# Fitting a minibinder to Mini-ribonuclease 3

How can a small helical protein cover a greasy surface while accommodating the charges around it? This site on Mini-ribonuclease 3 from Kosmotoga olearia poses that problem, with aliphatic and aromatic side chains bordered by arginines and acidic residues. All structures and effects described here are a model's predictions, plausible but untested by experiment.

Target sequence: MSDFENFFRTDIVPEELSIDSLSFVGDAVYSLYFRIKTLRSAKRRTGYQHNLTLLYVEAKGQRKALEVIEKFLSEEERIIVRRGYNSRGARKRGDDENYKCATALEALVGYLFLKGRYRRLEELLEKVENDVSSWKKCAERDSKT

Starting binder, 87 residues in three helices: NLSLDEVLYMLFIGMVKKAVEVYLRTGNEEKALEEAFEAGLALLRMLAERAEREGDEERAREYRELVEELEEEAEEFMREYRRRRRQ

Predicted starting complex, target first:
Amino acid sequence: MSDFENFFRTDIVPEELSIDSLSFVGDAVYSLYFRIKTLRSAKRRTGYQHNLTLLYVEAKGQRKALEVIEKFLSEEERIIVRRGYNSRGARKRGDDENYKCATALEALVGYLFLKGRYRRLEELLEKVENDVSSWKKCAERDSKT
Amino acid sequence: NLSLDEVLYMLFIGMVKKAVEVYLRTGNEEKALEEAFEAGLALLRMLAERAEREGDEERAREYRELVEELEEEAEEFMREYRRRRRQ
């Protein structure tokens, strides 16, 4: 977390970036966070756990992630979410609710990352991660035995 | 010595920073992601080589296995990314 501060330019003004830019940054942050975290997992078992992780980095899973964190958002964060949800960029295919929600989540994640609010970003991602952990029925079964 | 969790965190940070740097400089999303994965692979290969020089063959093997996993992940990620762009 503190490592983000050591390697990033500080002259970026996230409020001035397009939703497309915020969404790209957010997609990279969000997707890589979960994908990289599970790399070791794939070699210790079948691809089952890694494939489960991939479900929540897709648009439908990102919609669910937004639903998880929505009640915790500040007014400032809700404004960014609305900008992403209403943007034209990532919805080239029309009015798909999954992609609108995914863009909203990505815009928020990108915004927080570029603002340097890493502790806040980690807090929200942990809430998403905890919700996804409830999908690990095999791990839950193993922990009960 | 770095724990696996510390290595994965370094990998994540390095890759995200590379993607952001390339994207903000060029506006090219695909290039930014490709260079991010290249940077991640370079980091893991460097760690494997360092472990070999230190005589820690078990760690070197672990890092080489992570290289293979990241190569697979990069292919899957880029296929999904390109699929979304065509839709």
């Amino acid at each position: 977390m503190s490592d983000f501060e050591n390697f990033f330019r500080t002259d970026i003004v996230p409020e001035e970036l397009s939703i497309d830019s915020l969404s790209f940054v957010g997609d990279a942050v969000y997707s890589l966070y979960f994908r990289i975290k599970t790399l070791r997992s794939a070699k210790r078992r079948t691809g089952y756990q890694h494939n489960l992780t991939l479900l929540y980095v897709e648009a439908k899973g990102q919609r669910k992630a937004l639903e998880v964190i929505e009640k915790f958002l500040s007014e400032e964060e809700r404004i960014i979410v609305r900008r992403g949800y209403n943007s034209r960029g990532a919805r080239k295919r029309g009015d798909d609710e999954n992609y609108k929600c995914a863009t909203a989540l990505e815009a928020l994640v990108g915004y927080l990352f570029l603002k340097g609010r890493y502790r806040r970003l980690e807090e929200l991602l942990e809430k998403v991660e905890n919700d996804v952990s409830s999908w690990k029925k095999c791990a839950e079964r193993d922990s009960k035995t | 010595n770095l724990s696996l969790d510390e290595v994965l965190y370094m990998l994540f940070i390095g890759m995200v920073k590379k993607a952001v740097e390339v994207y903000l400089r060029t506006g090219n999303e695909e290039k930014a992601l490709e260079e991010a994965f290249e940077a991640g692979l370079a980091l893991l290969r460097m760690l494997a080589e360092r472990a070999e020089r230190e005589g820690d063959e078990e760690r070197a093997r672990e890092y080489r296995e992570l290289v293979e996993e990241l190569e697979e992940e990069a292919e899957e990620f880029m296929r999904e990314y390109r699929r979304r762009r065509r839709q």

Each design mutates the parent sequence, meaning the best binder so far. Mutations are carried forward only where stated.

## The binder's tail and first helix

Binder Gln87, in the terminal loop, only grazes target Tyr99. What does Gln87Trp do?

Prediction: Computed binding stays about the same. The tryptophan finds no lasting partner, probably because it lies too far out to be buried.

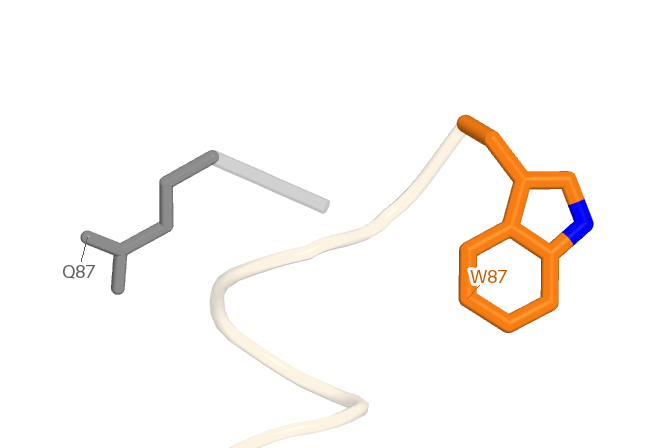
Gln87Trp, with the old binder overlaid on the new pose: old side chain gray, new one orange, and no target residue (blue in other close-ups) near enough to draw. Throughout, dashed lines are the polar contacts of just the one model drawn; only those that persist from model to model count as bonds in the text.

Binder Tyr23, on the first helix, rests against target Ser21 and Phe24. What follows from Tyr23Leu?

Prediction: Predicted affinity falls sharply. Leucine keeps target Phe24 but loses Ser21, and the binder shifts, giving up contacts with target Val29 and Ile36. The tyrosine may help seat the whole helix.

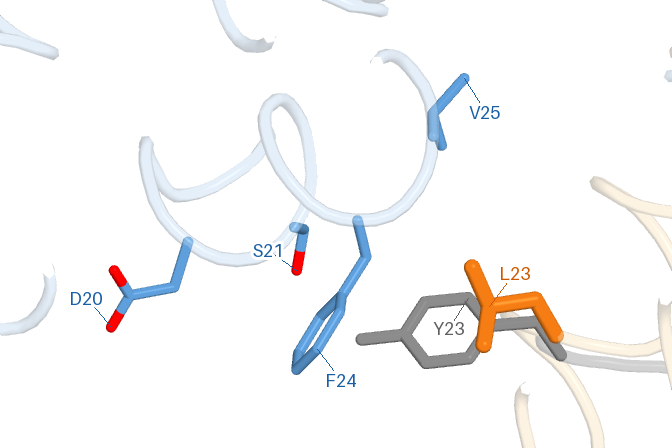
Tyr23Leu beside target Asp20, Ser21, Phe24 and Val25.

Binder Met15 touches target Leu32 and Ile36, and binder Leu24 touches target Ile12. How do Met15Val and Leu24Met fare together with Tyr23Trp, beside target Ser21 and Phe24?

Prediction: Computed binding goes far down. The tryptophan adds target Val25, but the valine loses target Leu32, and binder Ala32 and Leu33 leave target Phe24. The larger ring may crowd this patch, though no mutation is isolated.

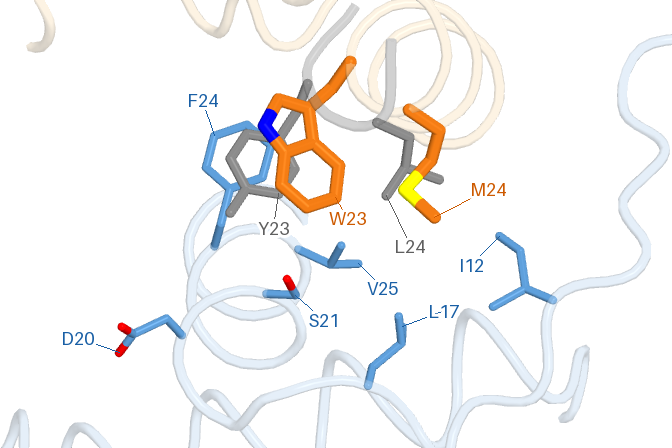
Tyr23Trp and Leu24Met near target Ile12, Ser21, Phe24 and Val25.

Neither Met10 nor Glu21 of the binder steadily touches the target. Do Met10Leu and Glu21Gln matter?

Prediction: This design is predicted to bind more weakly. The glutamine gains target Phe7 while the leucine stays unengaged, so these contacts do not explain the decline.

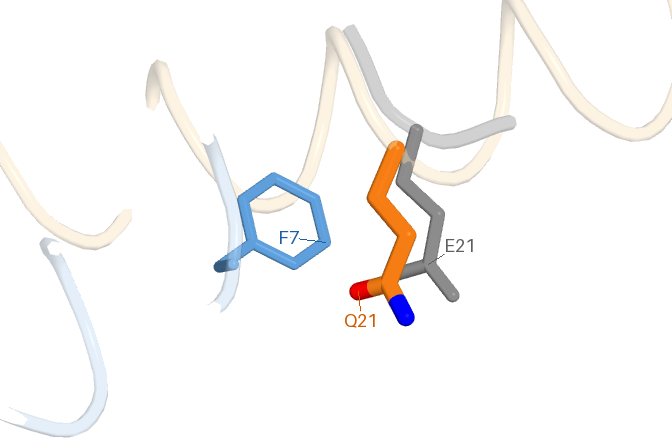
Glu21Gln beside target Phe7.

## Around the target's Leu39 loop and Phe24 patch

Binder Leu8 touches target Ile36 and Leu39, while Glu73, on the binder's third helix, forms a salt bridge with target Arg35. What about Leu8Met with Glu73Met?

Prediction: Computed binding probably goes down. Met8 adds target Arg40 and Met73 lies against target Arg35 and Leu39, but the added packing may not repay the lost charge pair.

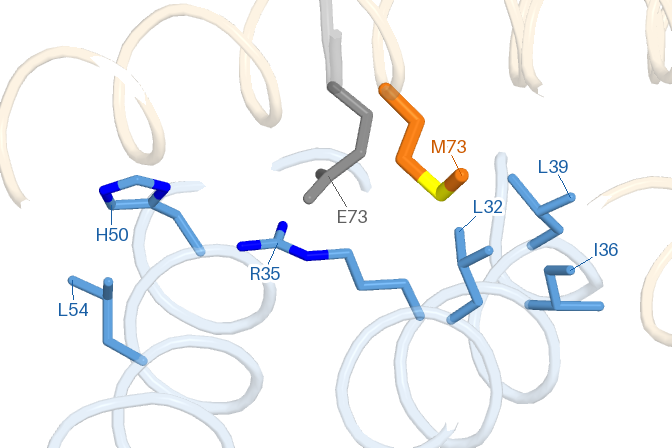
Glu73Met among target Leu32, Arg35, Ile36 and Leu39.

Binder Lys17 touches target Phe4 and Phe7, binder Leu43 has no steady partner, and binder Glu69 meets target Leu39 and the Arg40 backbone. What comes of Lys17Gln, Leu43Ala and Glu69Gln?

Prediction: Predicted affinity hardly moves. Gln17 hydrogen-bonds to target Tyr118 and the Phe7 backbone, Gln69 bonds to target Arg44, and Ala43 meets target Phe4. Packing lost at target Leu32 and Ile36 may offset these gains.

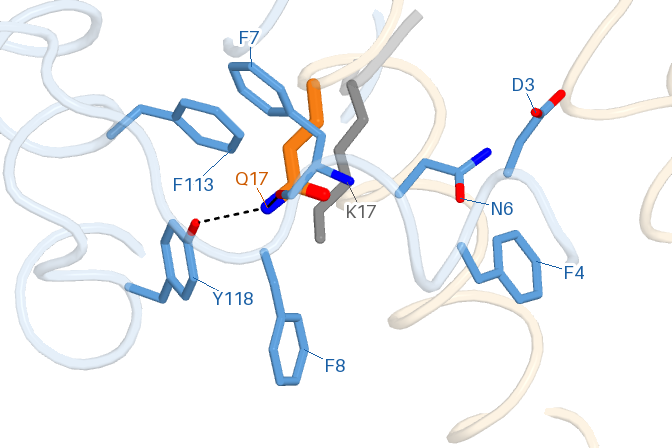
Lys17Gln among target Phe4, Phe7, Phe113 and Tyr118.

Binder Ala19 just brushes target Phe24. What happens when Ala19Phe accompanies Glu69Gln, beside target Leu39 and Arg40?

Prediction: The design is much less likely to bind, by the model. The new ring meets target Ala28 and the binder moves, losing contacts with target Val25 and Leu32. Since Glu69Gln appears in the previous design without net harm, bulk at position 19 is the likelier cause.

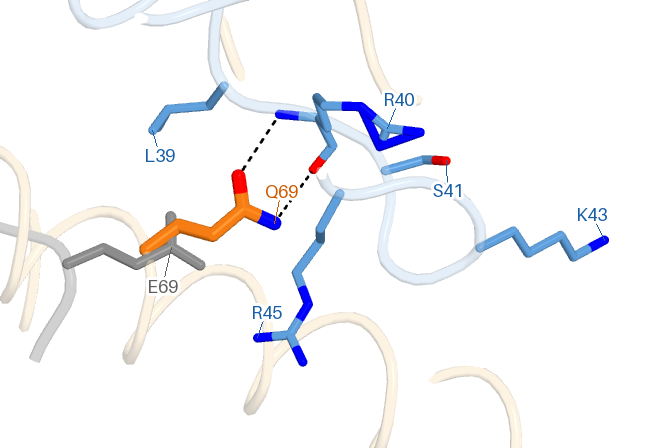
Glu69Gln near target Leu39, Arg40 and Arg45.

Binder Leu4 leans on target Arg40, Leu8 on target Ile36 and Leu39, and Tyr23 on target Ser21 and Phe24. How does the interface respond to Leu4Thr, Leu8Trp and Tyr23Trp?

Prediction: Computed binding drops steeply. The model cannot place the binder reliably, leaving no contacts to interpret. Two bulky rings may be hard to accommodate.

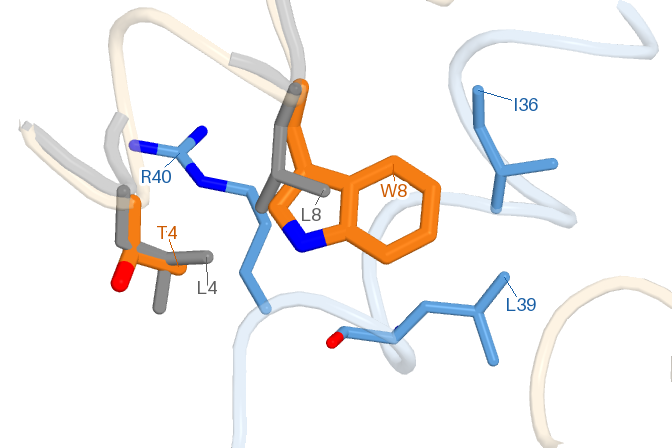
Leu8Trp and Leu4Thr near target Ile36, Leu39 and Arg40, with the old binder overlaid on the new pose.

Tyr23Phe removes a hydroxyl beside target Ser21 and Phe24, and Glu69Gln removes a charge beside target Leu39 and Arg40. What is their joint effect?

Prediction: Predicted affinity probably falls. The phenylalanine keeps both partners, and the glutamine hydrogen-bonds to the target backbone from Arg40 to Ala42. The missing hydroxyl may matter, but the contacts give no clear explanation.

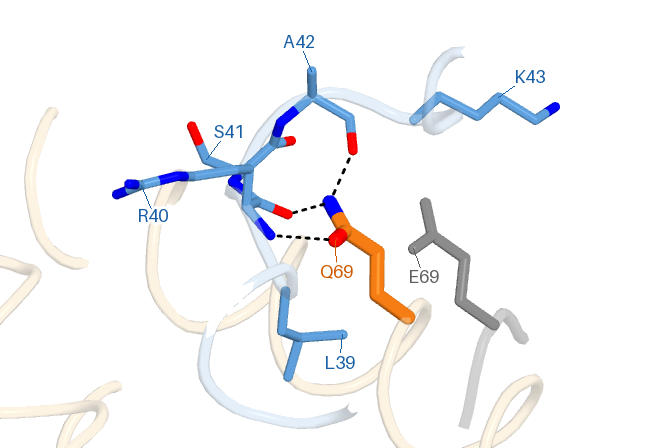
Glu69Gln along the target stretch from Leu39 to Lys43.

Glu29, on the binder's second helix, shares target Phe24 with binder Tyr23. What if Tyr23Phe is paired with Glu29Leu?

Prediction: The pair is predicted to bind far more weakly. Leucine keeps target Phe24, but the new phenylalanine scarcely reaches it, and the binder shifts. Changing both neighbors of that ring may unsettle the fit.

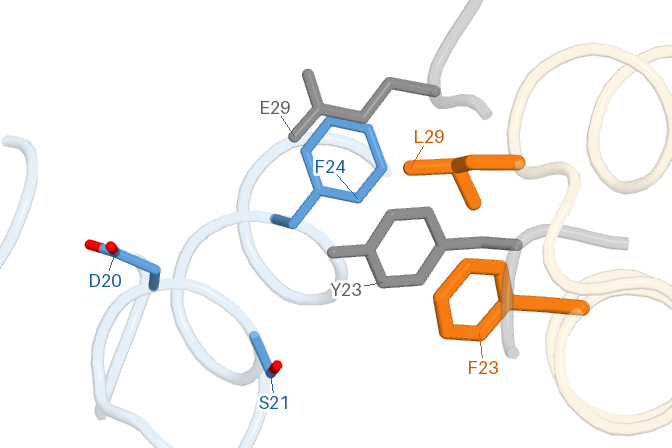
Tyr23Phe and Glu29Leu beside target Asp20, Ser21 and Phe24.

## The edges of the site

Binder Glu73 pairs its charge with target Arg35. What does Glu73Gln, similar in shape but neutral, do alone?

Prediction: By the model, binding is probably less likely. Glutamine touches target Arg35 and Leu39 and hydrogen-bonds to the Arg35 backbone. As with methionine here, the salt bridge is gone, suggesting that the charge itself is useful.

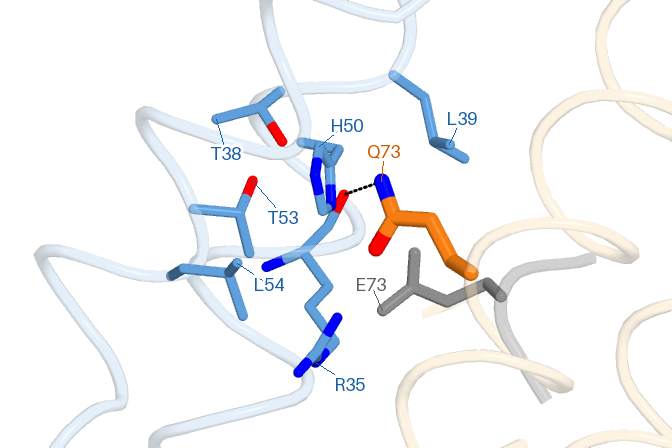
Glu73Gln near target Arg35, Thr38, Leu39 and His50.

Binder Glu29 lies against target Phe24 without a salt bridge. How does Glu29Gln fare?

Prediction: Computed binding probably goes down. Glutamine keeps that contact, although binder Ala32 loses target Phe24 and binder Tyr23 loses target Ser21. The patch may loosen, and simply removing the negative charge seems not to help.

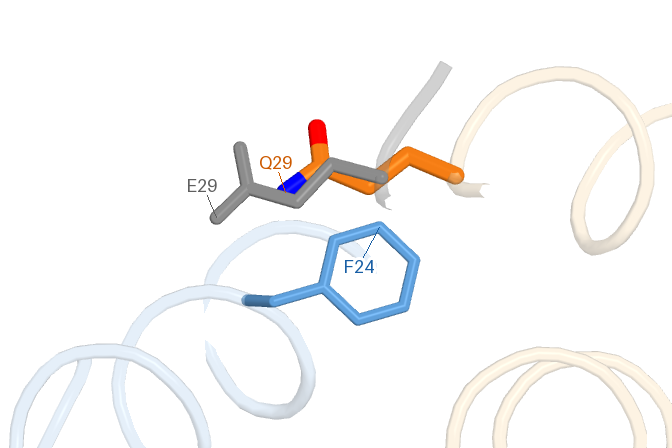
Glu29Gln beside target Phe24.

Binder Tyr9 has no steady partner, Ala19 skims target Phe24, and Glu69 holds target Leu39 and the Arg40 backbone. What results from Tyr9Phe, Ala19Met and Glu69Phe?

Prediction: Predicted affinity falls. Phe9 meets target Met1, Met19 meets target Phe24 and Ala28, and Phe69 trades the old contacts for target Ala42. Packing at target Val25 and Leu32 is lost, as with Ala19Phe, again hinting that a large residue 19 props the surfaces apart.

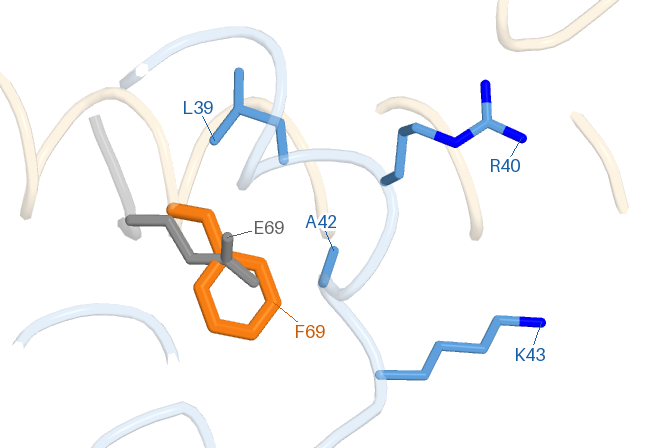
Glu69Phe near target Leu39, Arg40, Ala42 and Lys43.

Binder Leu24 touches target Ile12, Glu29 touches target Phe24, and Glu69 touches target Leu39 and Arg40. What do Leu24Phe, Glu29Lys and Glu69Gln do together?

Prediction: Predicted affinity rises, and this design becomes the parent sequence. The binder's new ring spans target Ile12, Leu17 and Ser21. Lys29 keeps target Phe24 and adds a salt bridge to target Asp20, while Gln69 retains target Leu39. Broader packing and the new charge pair plausibly help, though their shares cannot be separated.

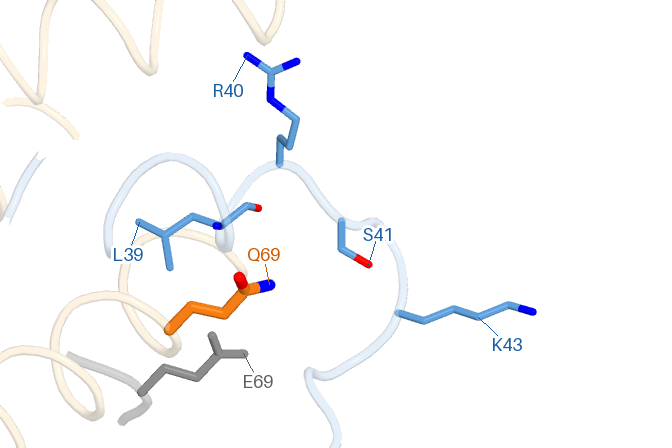
Glu69Gln beside target Leu39, Arg40, Ser41 and Lys43.

## The hydrophobic center and its neighbors

In the new parent sequence, Val16 touches target Val29 and Phe113, binder Phe24 covers target Ile12, Leu17 and Ser21, and Glu73 pairs with target Arg35 and Arg45. What about Val16Pro, Phe24Leu and Glu73Gln?

Prediction: Computed binding goes down a long way. The leucine reaches only target Ile12, and the glutamine replaces the salt bridges with hydrogen bonds to target Arg35 and Thr38. Proline keeps valine's partners but, lacking a backbone NH, may distort the helix. All three could contribute.

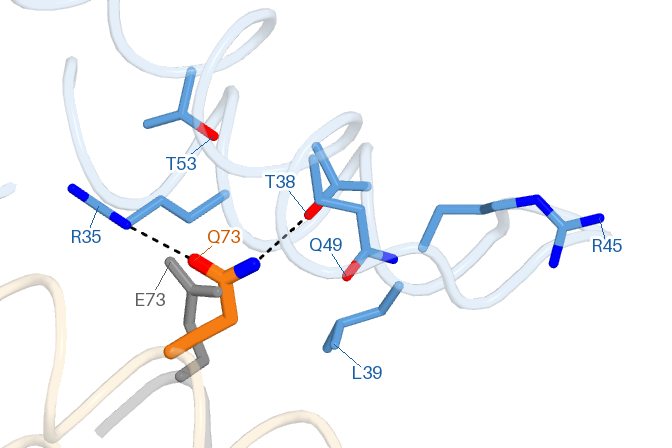
Glu73Gln near target Arg35, Thr38 and Arg45.

Binder Lys17 now lies against target Phe4 and Phe113. What does Lys17Gln do by itself?

Prediction: Predicted affinity is essentially unchanged, and the parent sequence keeps lysine. Glutamine settles on target Phe7 instead, suggesting that this position can exchange aromatic neighbors at little cost.

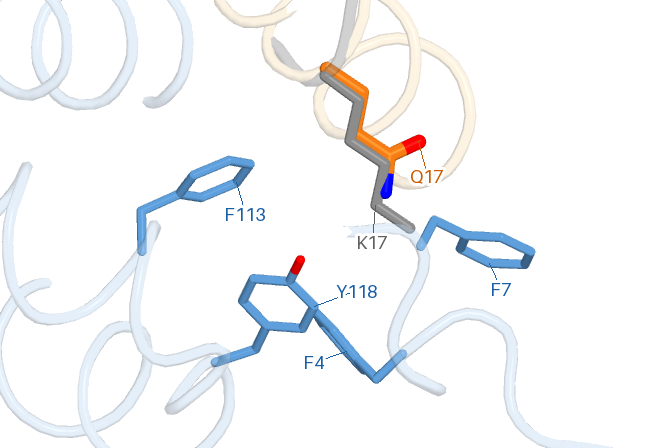
Lys17Gln among target Phe4, Phe7, Phe113 and Tyr118.

Binder Phe12 sits among target Val29, Leu32, Tyr33 and Ile36. What is the effect of Phe12Trp?

Prediction: The design is predicted to bind slightly more tightly and becomes the parent sequence. Tryptophan keeps those partners, reaches target Leu121, Glu122 and Leu125, and hydrogen-bonds to the target's Val29 backbone. Its larger ring probably fills the pocket better, while offering an NH that phenylalanine lacks.

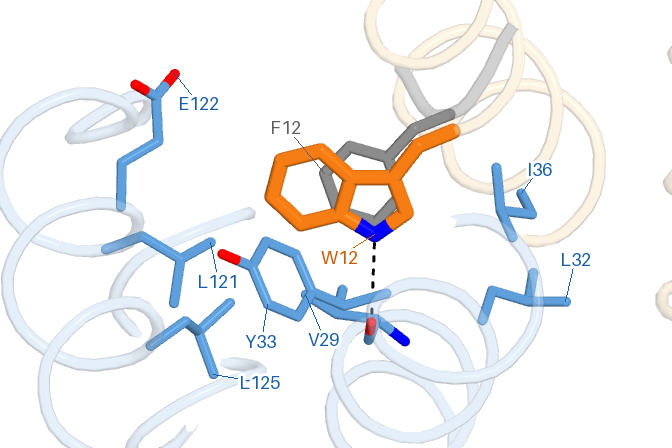
Phe12Trp among target Val29, Leu32, Tyr33, Ile36, Leu121, Glu122 and Leu125.

Binder Val16 contacts target Val29 and Phe113, whereas Arg85, on the binder's third helix, has no steady partner. What follows from Val16Gly with Arg85Glu?

Prediction: Computed binding goes up slightly, and both mutations are kept. Glycine only grazes target Val29, Leu32 and Phe113, and the glutamate stays unengaged, so the contacts do not explain the gain. Glycine might leave room beside binder Trp12, but either mutation could be responsible.

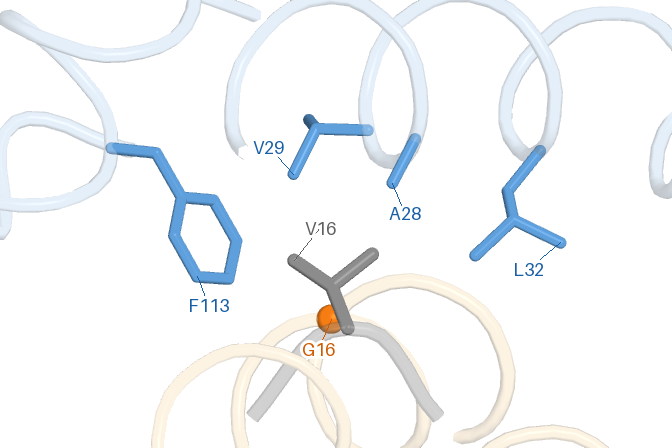
Val16Gly near target Ala28, Val29, Leu32 and Phe113.

## The whole interface

The best design overall carries Phe12Trp, Val16Gly, Leu24Phe, Glu29Lys, Glu69Gln and Arg85Glu. It is predicted to bind far more tightly than the starting binder, with a confidently modelled interface.

Final sequence: NLSLDEVLYMLWIGMGKKAVEVYFRTGNKEKALEEAFEAGLALLRMLAERAEREGDEERAREYRELVEQLEEEAEEFMREYRRRERQ

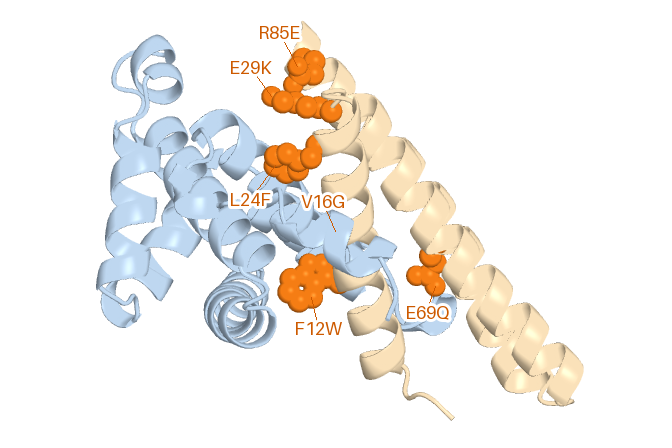
The final complex, with the target pale blue, the binder pale orange and side chains that differ from the start as orange spheres.

The predictions favor a first helix that presents a hydrophobic face. Binder Leu8, Leu11 and Met15 cover target Leu39, Ile36 and Leu32, and a tryptophan at position 12 fills the pocket between target Val29 and Leu125. Farther along, they favor tyrosine at 23, which in the final model rests on target Phe24 and hydrogen-bonds to target Ser21. Phenylalanine at binder position 24, over target Ile12 and Leu17, is favored in combination with lysine at 29 and glutamine at 69.

Around the rim, the model favors complementary charges: binder Lys29 and Arg84 face target Asp20 and Asp27, binder Asp5 faces target Arg40, and binder Glu73 faces target Arg35 and Arg45. Binder positions 17 and 87 tolerate the substitutions tried.

The predictions argue against replacing binder Tyr23 and probably against neutralizing Glu73. Bulk at position 19 and proline at 16 also look best avoided, although both appear only alongside other mutations.